# Designing a nanobody against GutM

The target is the transcriptional regulator GutM from Eubacteriales.

Target sequence: MNSALMFGICLAAALFLQTWGSLVQYRRVTRDYQEIRKRNAVVSVGKSTYRGMNRTAVLGFNSSGILNEAYILSGITVFAKLKPLSGHDGEHYSAVKDYYSKDKRMACVVQAVRYMEGSYD

Starting nanobody (both chains are numbered sequentially): QVQLVESGGGLVQAGGSLRLSCAASGYPFSSLDMGWYRQAPGKERELVAGISSSGGYTYYADSVKGRFTISRDNAKNTVYLQMNSLKPEDTAVYYCAADAADGPPGPYWGQGTQVTVSS

Modelled complex:
């Protein structure tokens, strides 16, 4: 294997490693989101800013507007993942909205409910 | 619940060095992902460096690679940011951040410490 070919292989490996971490995180989050969409009749995504940081909520409901599962995309940016938001399984979307209505940290949850509640009106 | 106290900020000339410290309490430190963010006036807060709870992964923004080093000392419940070869564009309020891998969604923030780099 000549020197030019070896250099090309090493450069390609280095470029691959630079992008791999970002792609792995992106694919993991996307895969988790798609599985949530398969499990729920309605999936709503809400976004908000808290202390200059963007936050994203993903809420899954059945056809009657009952919450099956909820997640917050959370963490130090490059370590962020969809983390379960527990305590509200089986609640109607209106109760979930009311619970978080004054919680600025969780405004993304309220937005997610507002986005989907028009679909039931 | 997680409390973070930053220290080590100040005024320094370009080319100089500072070491920031962040003491964490109120949660098992070995379970915290830790990071340093910074925010210049009129700009969004940006991630500068991060270190995983396991300590096995570190992250650096491109603008600081080779100049800044993040580290953690689990015996002291402290994360550090060693800042070398400082530039005027590094001037910002630096915030320590923590996220509990098995706890409520974060991150949790410190109050911030000012770093000013003069020419």
């Amino acid at each position: 294997m000549n020197s030019a070919l070896m250099f090309g292989i090493c450069l390609a490996a280095a470029l691959f490693l630079q992008t791999w971490g970002s792609l792995v995180q992106y694919r993991r989050v996307t895969r988790d989101y798609q599985e949530i969409r398969k499990r729920n009749a309605v999936v709503s995504v809400g976004k908000s800013t808290y202390r200059g940081m963007n936050r994203t909520a993903v809420l899954g409901f059945n056809s009657s507007g009952i919450l099956n599962e909820a997640y917050i995309l959370s963490g130090i940016t490059v370590f962020a993942k969809l983390k379960p938001l527990s305590g509200h399984d089986g609640e109607h979307y209106s109760a979930v909205k009311d619970y978080y209505s004054k919680d600025k940290r969780m405004a993304c949850v309220v937005q997610a409910v507002r986005y989907m509640e028009g679909s039931y009106d | 619940q997680v409390q973070l106290v930053e220290s080590g900020g100040g005024l320094v000339q370009a080319g100089g060095s500072l070491r920031l410290s962040c003491a964490a309490s109120g949660y098992p430190f070995s379970s915290l992902d830790m990071g340093w963010y910074r925010q210049a006036p009129g700009k969004e807060r940006e991630l500068v460096a991060g270190i995983s709870s396991s300590g096995g992964y570190t992250y650096y923004a491109d603008s600081v690679k080779g100049r800044f080093t993040i580290s953690r000392d689990n015996a002291k419940n402290t994360v550090y940011l060693q800042m070398n070869s400082l530039k005027p564009e590094d001037t910002a309020v630096y915030y320590c951040a923590a996220d509990a891998a098995d706890g409520p969604p974060g991150p949790y923030w410190g109050q911030g410490t000012q770093v000013t780099v003069s020419s």

Every structure and effect described here comes from prediction, not measurement.

## 1. What does S52W do in CDR2?

Computed binding goes down. The binder's Ser52 only grazes the target's Phe79, and with tryptophan the variant has no reliable pose. The large ring may lack room. The starting design remains the reference, against which variants are compared.

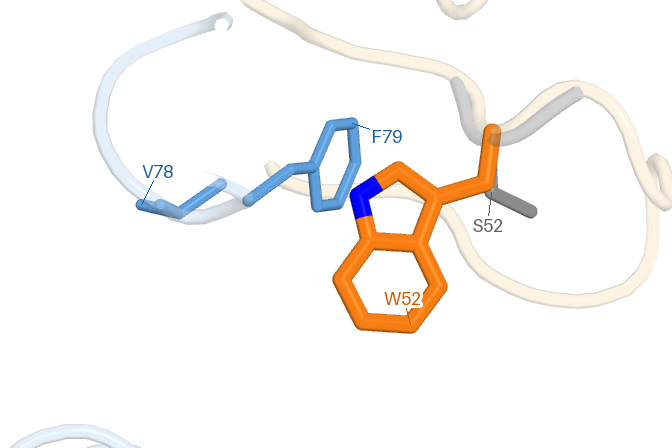
S52W laid onto the earlier pose near target Val78 and Phe79, with the old side chain gray, the new one orange and target residues blue. Here and below, any dashes link polar atoms that lie close in one sampled model; some don't hold up in repeat predictions, and the text doesn't count them.

## 2. How does D33W fare in CDR1?

This substitution lowers computed binding. The binder's Asp33 rests against the target's Phe79. Tryptophan could in principle stack there, but no dependable complex emerges, perhaps because of its bulk.

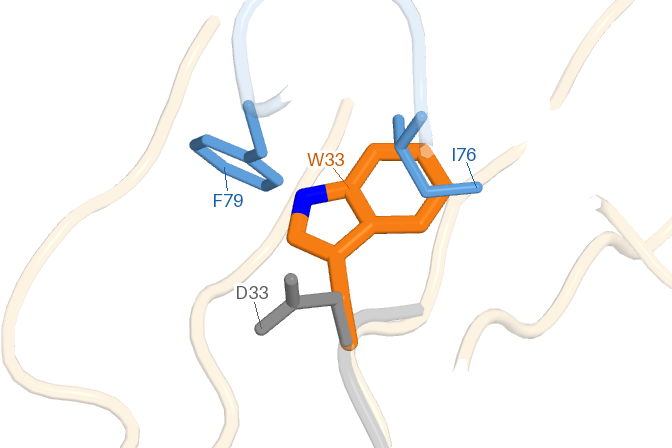
D33W laid onto the earlier pose near target Ile76 and Phe79.

## 3. What about D33L?

Computed binding again goes down, and the pose is uncertain. Leucine is close to aspartate in shape but nonpolar, so size alone is an unlikely explanation. The position may need polarity despite lying beside the target's Phe79.

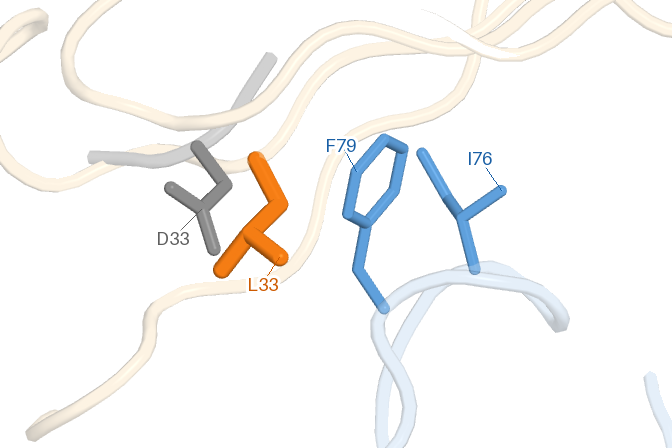
D33L with target Ile76 and Phe79.

## 4. What follows from Y59F in CDR2?

Computed binding hardly moves. Phenylalanine keeps tyrosine's contact with the target's Val78 and also meets Gln18, while the binder's Leu47 leaves target Ile76. The hydroxyl appears dispensable, but the reference keeps Tyr59.

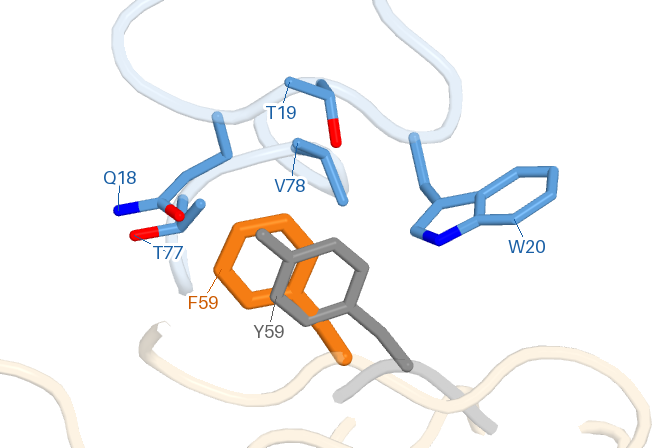
Y59F with target Gln18, Thr77 and Val78.

## 5. What does P105Y do in CDR3?

Computed binding goes up sharply, and this variant becomes the reference. The binder's Pro105 lay against the target's Ile72, whereas tyrosine reaches Arg105 and Met106 in a target loop. An aromatic ring suits both arginine's flat charged group and methionine's flexible chain.

The binder's Pro104 takes over the Ile72 contact and makes a backbone hydrogen bond to target Arg55, while binder Asp99 gains contact with target Ile76. The benefit probably comes from covering new surface without abandoning the old.

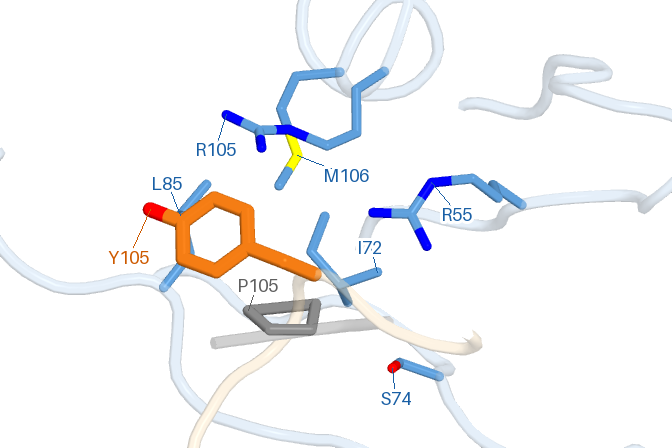
P105Y with target Arg55, Ile72, Arg105 and Met106.

## 6. How does D99E fare in CDR3?

A large drop in computed binding follows. The binder's Asp99 sits against the target's Gly75 and Ile76 and forms a salt bridge with Lys83. Glutamate keeps that bridge, adds one to Arg55 and hydrogen bonds to Ser74 and the Gly75 backbone.

However, it leaves Ile76, the binder's framework Tyr37 loses its hydrogen bonds to target Thr77, and binder Tyr105 leaves target Arg105. The longer side chain seems to win local contacts at the expense of the wider fit.

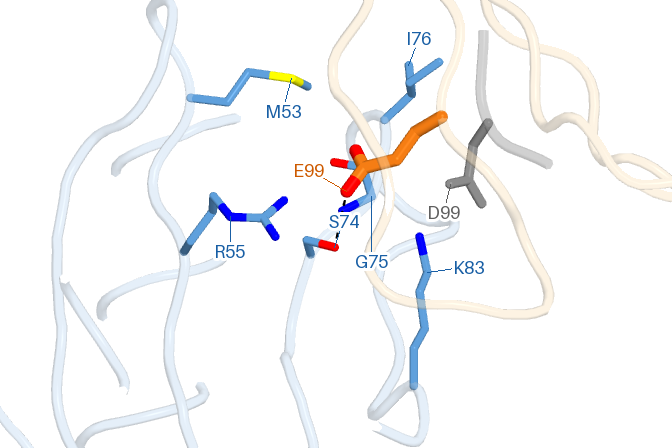
D99E with target Arg55, Ser74, Gly75, Ile76 and Lys83.

## 7. What happens with D33S?

Computed binding goes down steeply. Serine still touches the target's Phe79, but the binder's Tyr37 loses its contact with target Ile76 and its hydrogen bonds to Thr77. Polarity alone seems insufficient at position 33, where a side chain of aspartate's size may help seat the target loop.

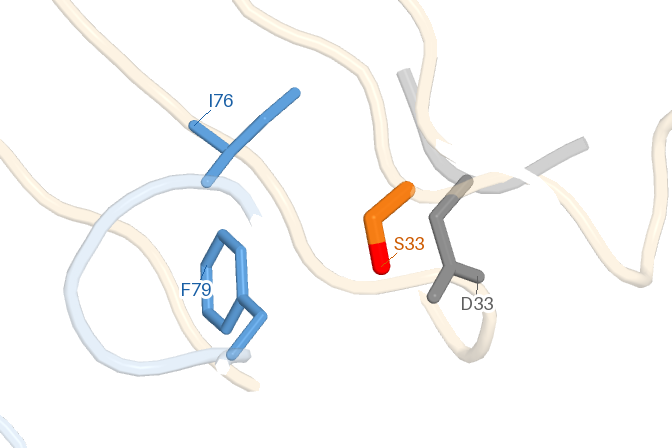
D33S with target Ile76 and Phe79.

## 8. What does G35S do in CDR1?

The variant suffers a large fall in computed binding. The binder's Gly35 scarcely reaches the target's Ile76, while serine lies against it. Some contacts appear elsewhere, but nearby binder Tyr37 loses target Met53 and its hydrogen bonds to Thr77. Even a small side chain may displace this loop.

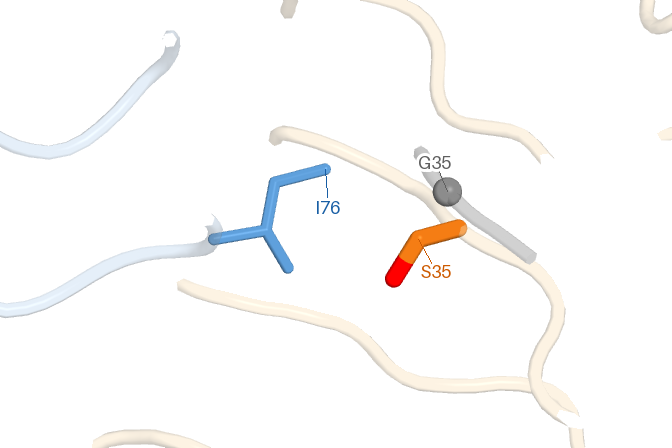
G35S with target Ile76.

## 9. What about D99Y?

Computed binding goes down heavily, and no reliable pose is found. Tyrosine removes the charge that paired with the target's Lys83 and adds bulk beside Gly75 and Ile76. Either could contribute.

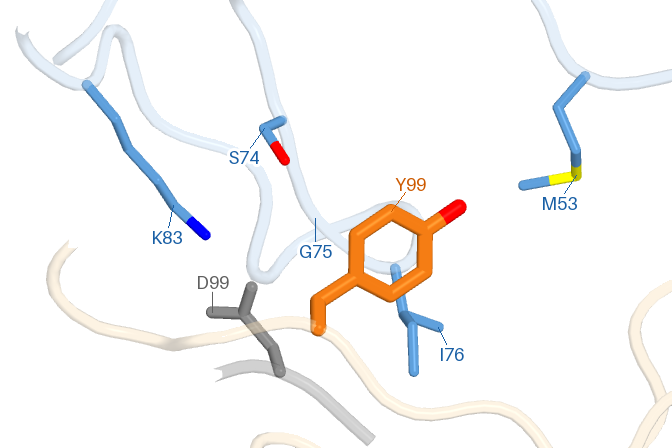
D99Y with target Gly75, Ile76 and Lys83.

## 10. How does G103D fare in CDR3?

Computed binding goes up by a wide margin, making this variant, which retains P105Y, the reference. The binder's Gly103 only brushed the target's Ser74 and Lys83, whereas aspartate makes a backbone hydrogen bond to Lys83.

The binder's Asp33 also gains a salt bridge with target Lys81, binder Ala101 meets that lysine, and the backbone of binder Tyr105 bonds to target Arg55. The new side chain forms no salt bridge itself. It may instead steady CDR3, being less flexible than glycine, while adding negative charge toward a basic surface.

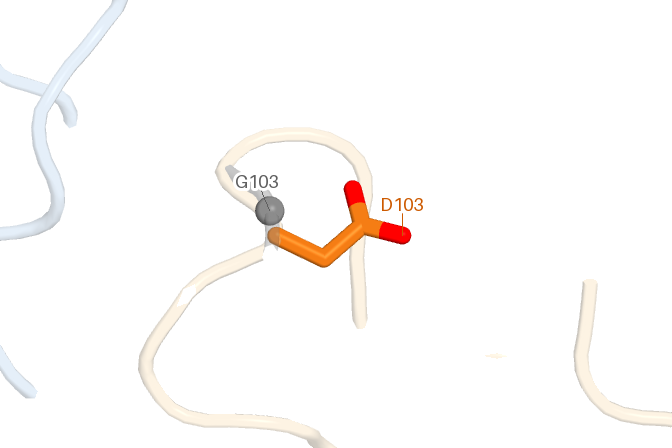
G103D, with no target residue close enough to be drawn.

## 11. What does G35S do in this reference?

Computed binding goes down. Serine again presses against the target's Ile76. This time the binder's Leu47 leaves target Thr77, and binder Tyr105 loses hydrogen bonds to target Arg55 and target Asp103. Losses in both backgrounds suggest that Ile76 needs the space glycine leaves.

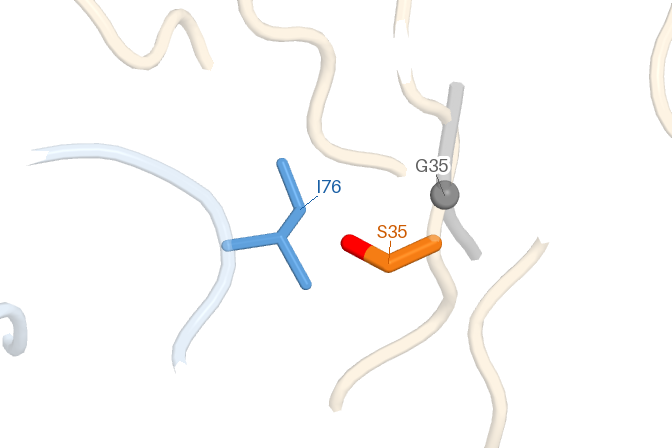
G35S with target Ile76.

## 12. What follows from G50R in CDR2?

This substitution greatly reduces computed binding. The binder's Gly50 lies just within reach of the target's Phe79, and the arginine variant cannot be placed reliably. A long, charged side chain probably crowds this largely hydrophobic loop.

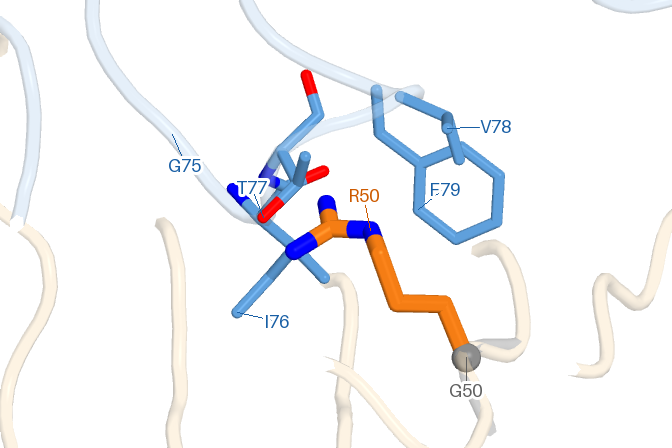
G50R laid onto the earlier pose near the target loop from Gly75 to Phe79.

## 13. How does D99Y fare in this reference?

Computed binding goes down sharply. Tyrosine lies along the target's Ser74, Gly75 and Ile76, but the salt bridge to Lys83 is gone. The binder's Asp33 loses its bridge to target Lys81, and binder Tyr37 loses target Ile76 and its bond to the Thr77 backbone. Together with D99E, this suggests that position 99 needs a side chain both short and acidic.

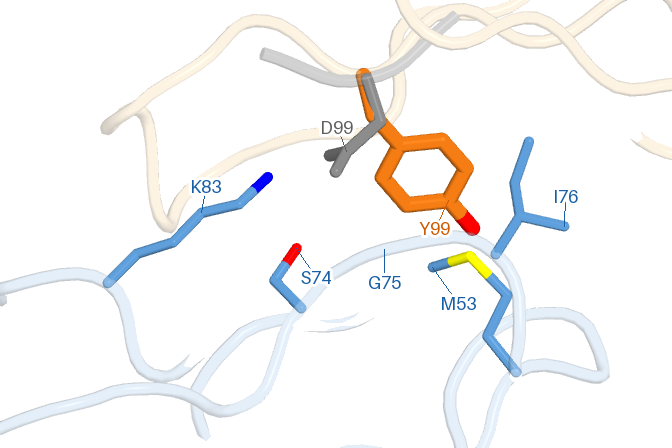
D99Y with target Ser74, Gly75, Ile76 and Lys83.

## 14. What does P104F do in CDR3?

Down goes computed binding. Phenylalanine keeps proline's contacts with the target's Ile72 and Leu85, adds Lys83 and Met106, and bonds to Arg55 through its backbone. Neighboring binder Tyr105 loses its hydrogen bonds to target Arg55 and target Asp103. Proline's rigidity may matter more than the added surface.

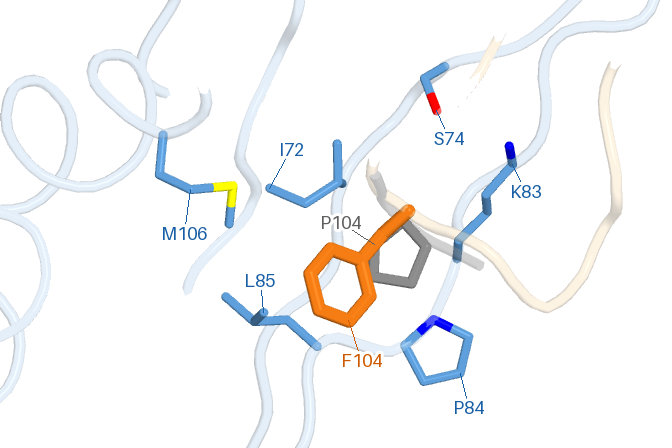
P104F with target Ile72, Lys83, Leu85 and Met106.

## 15. What happens with Y57H in CDR2?

Computed binding stays about level, and the reference keeps Tyr57. Histidine retains tyrosine's contact with the target's Phe79 but not with Gly21, so a smaller ring seems adequate. The binder's Tyr105 loses the same hydrogen bonds as with P104F, so their loss alone is unlikely to explain that decline.

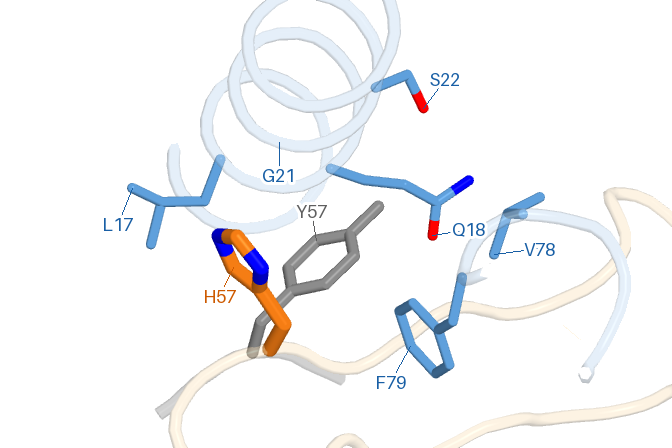
Y57H with target Gly21 and Phe79.

## 16. What about D33N?

Computed binding is essentially unchanged, so Asp33 stays. Asparagine still lies against the target's Phe79 but gives up the salt bridge to Lys81. New contacts from the binder's Ala97 and Asp99 to target Ile76 may compensate. Although tryptophan, leucine and serine were tried in earlier references, the series suggests that aspartate's size and polarity matter more than its charge.

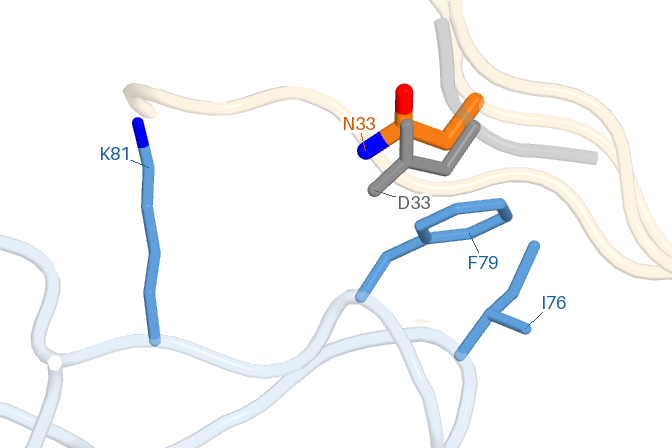
D33N with target Ile76, Phe79 and Lys81.

## 17. What does I51V do in CDR2?

Computed binding holds steady. Isoleucine and valine both make only glancing contact with the target's Phe79, so trimming this side chain changes little. The reference keeps Ile51.

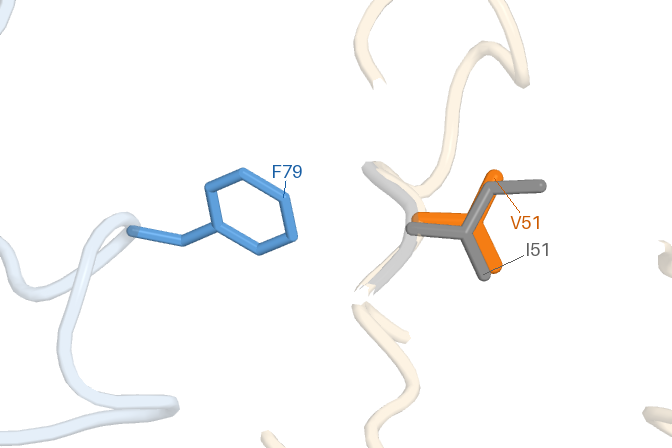
I51V with target Phe79.

## 18. How does P107H fare in CDR3?

Computed binding goes down a long way. The binder's Pro107 rests on the target's Gly75, whereas histidine meets Met53 instead. The backbones of binder Tyr105 and Gly106 lose their hydrogen bonds to target Arg55, and binder Tyr37 loses one to target Thr77. Proline probably holds CDR3 in a shape that supports this network.

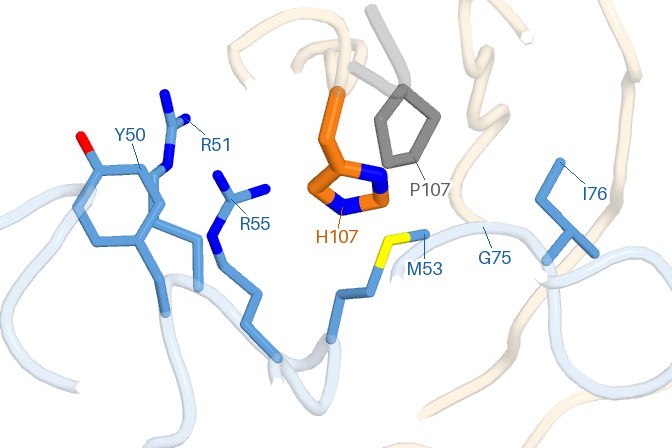
P107H with target Met53, Arg55 and Gly75.

## What does GutM want from a binder?

The best design carries P105Y and G103D. Its interface is confidently predicted, and its computed binding is far above that of the start.

Final sequence: QVQLVESGGGLVQAGGSLRLSCAASGYPFSSLDMGWYRQAPGKERELVAGISSSGGYTYYADSVKGRFTISRDNAKNTVYLQMNSLKPEDTAVYYCAADAADDPYGPYWGQGTQVTVSS

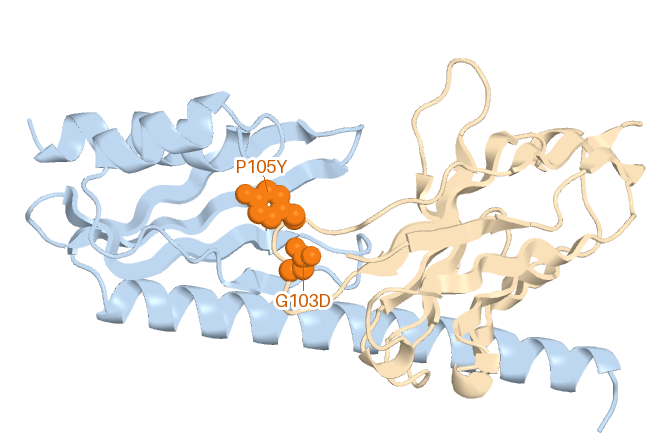
The final complex, with the target pale blue, the binder pale orange and the side chains changed by P105Y and G103D as orange spheres.

The predictions favor a binder that cradles the target loop from Gly75 to Phe79. Binder Tyr37 and Leu47 meet target Ile76 and Thr77, and Tyr37's hydrogen bonds to Thr77 are disrupted in several of the steepest declines. Rings at binder positions 57 and 59 cover target Phe79 and Val78, with some freedom in ring type. Position 33 suits aspartate or asparagine, and Tyr37 and Trp109 cover target Met53.

In CDR3, the predictions favor short, acidic Asp99 paired with target Lys83, aspartate at 103, and tyrosine at 105 against target Arg105 and Met106. Prolines at 104 and 107 appear to support the loop, whose backbone bonds to target Arg55, Ser74 and Lys83.

They disfavor added bulk at binder positions 35, 50 and 52, hydrophobic residues or serine at 33, longer side chains at 99, and aromatic replacements for those prolines. Extra local contacts are no guarantee of better computed binding when the surrounding fit shifts.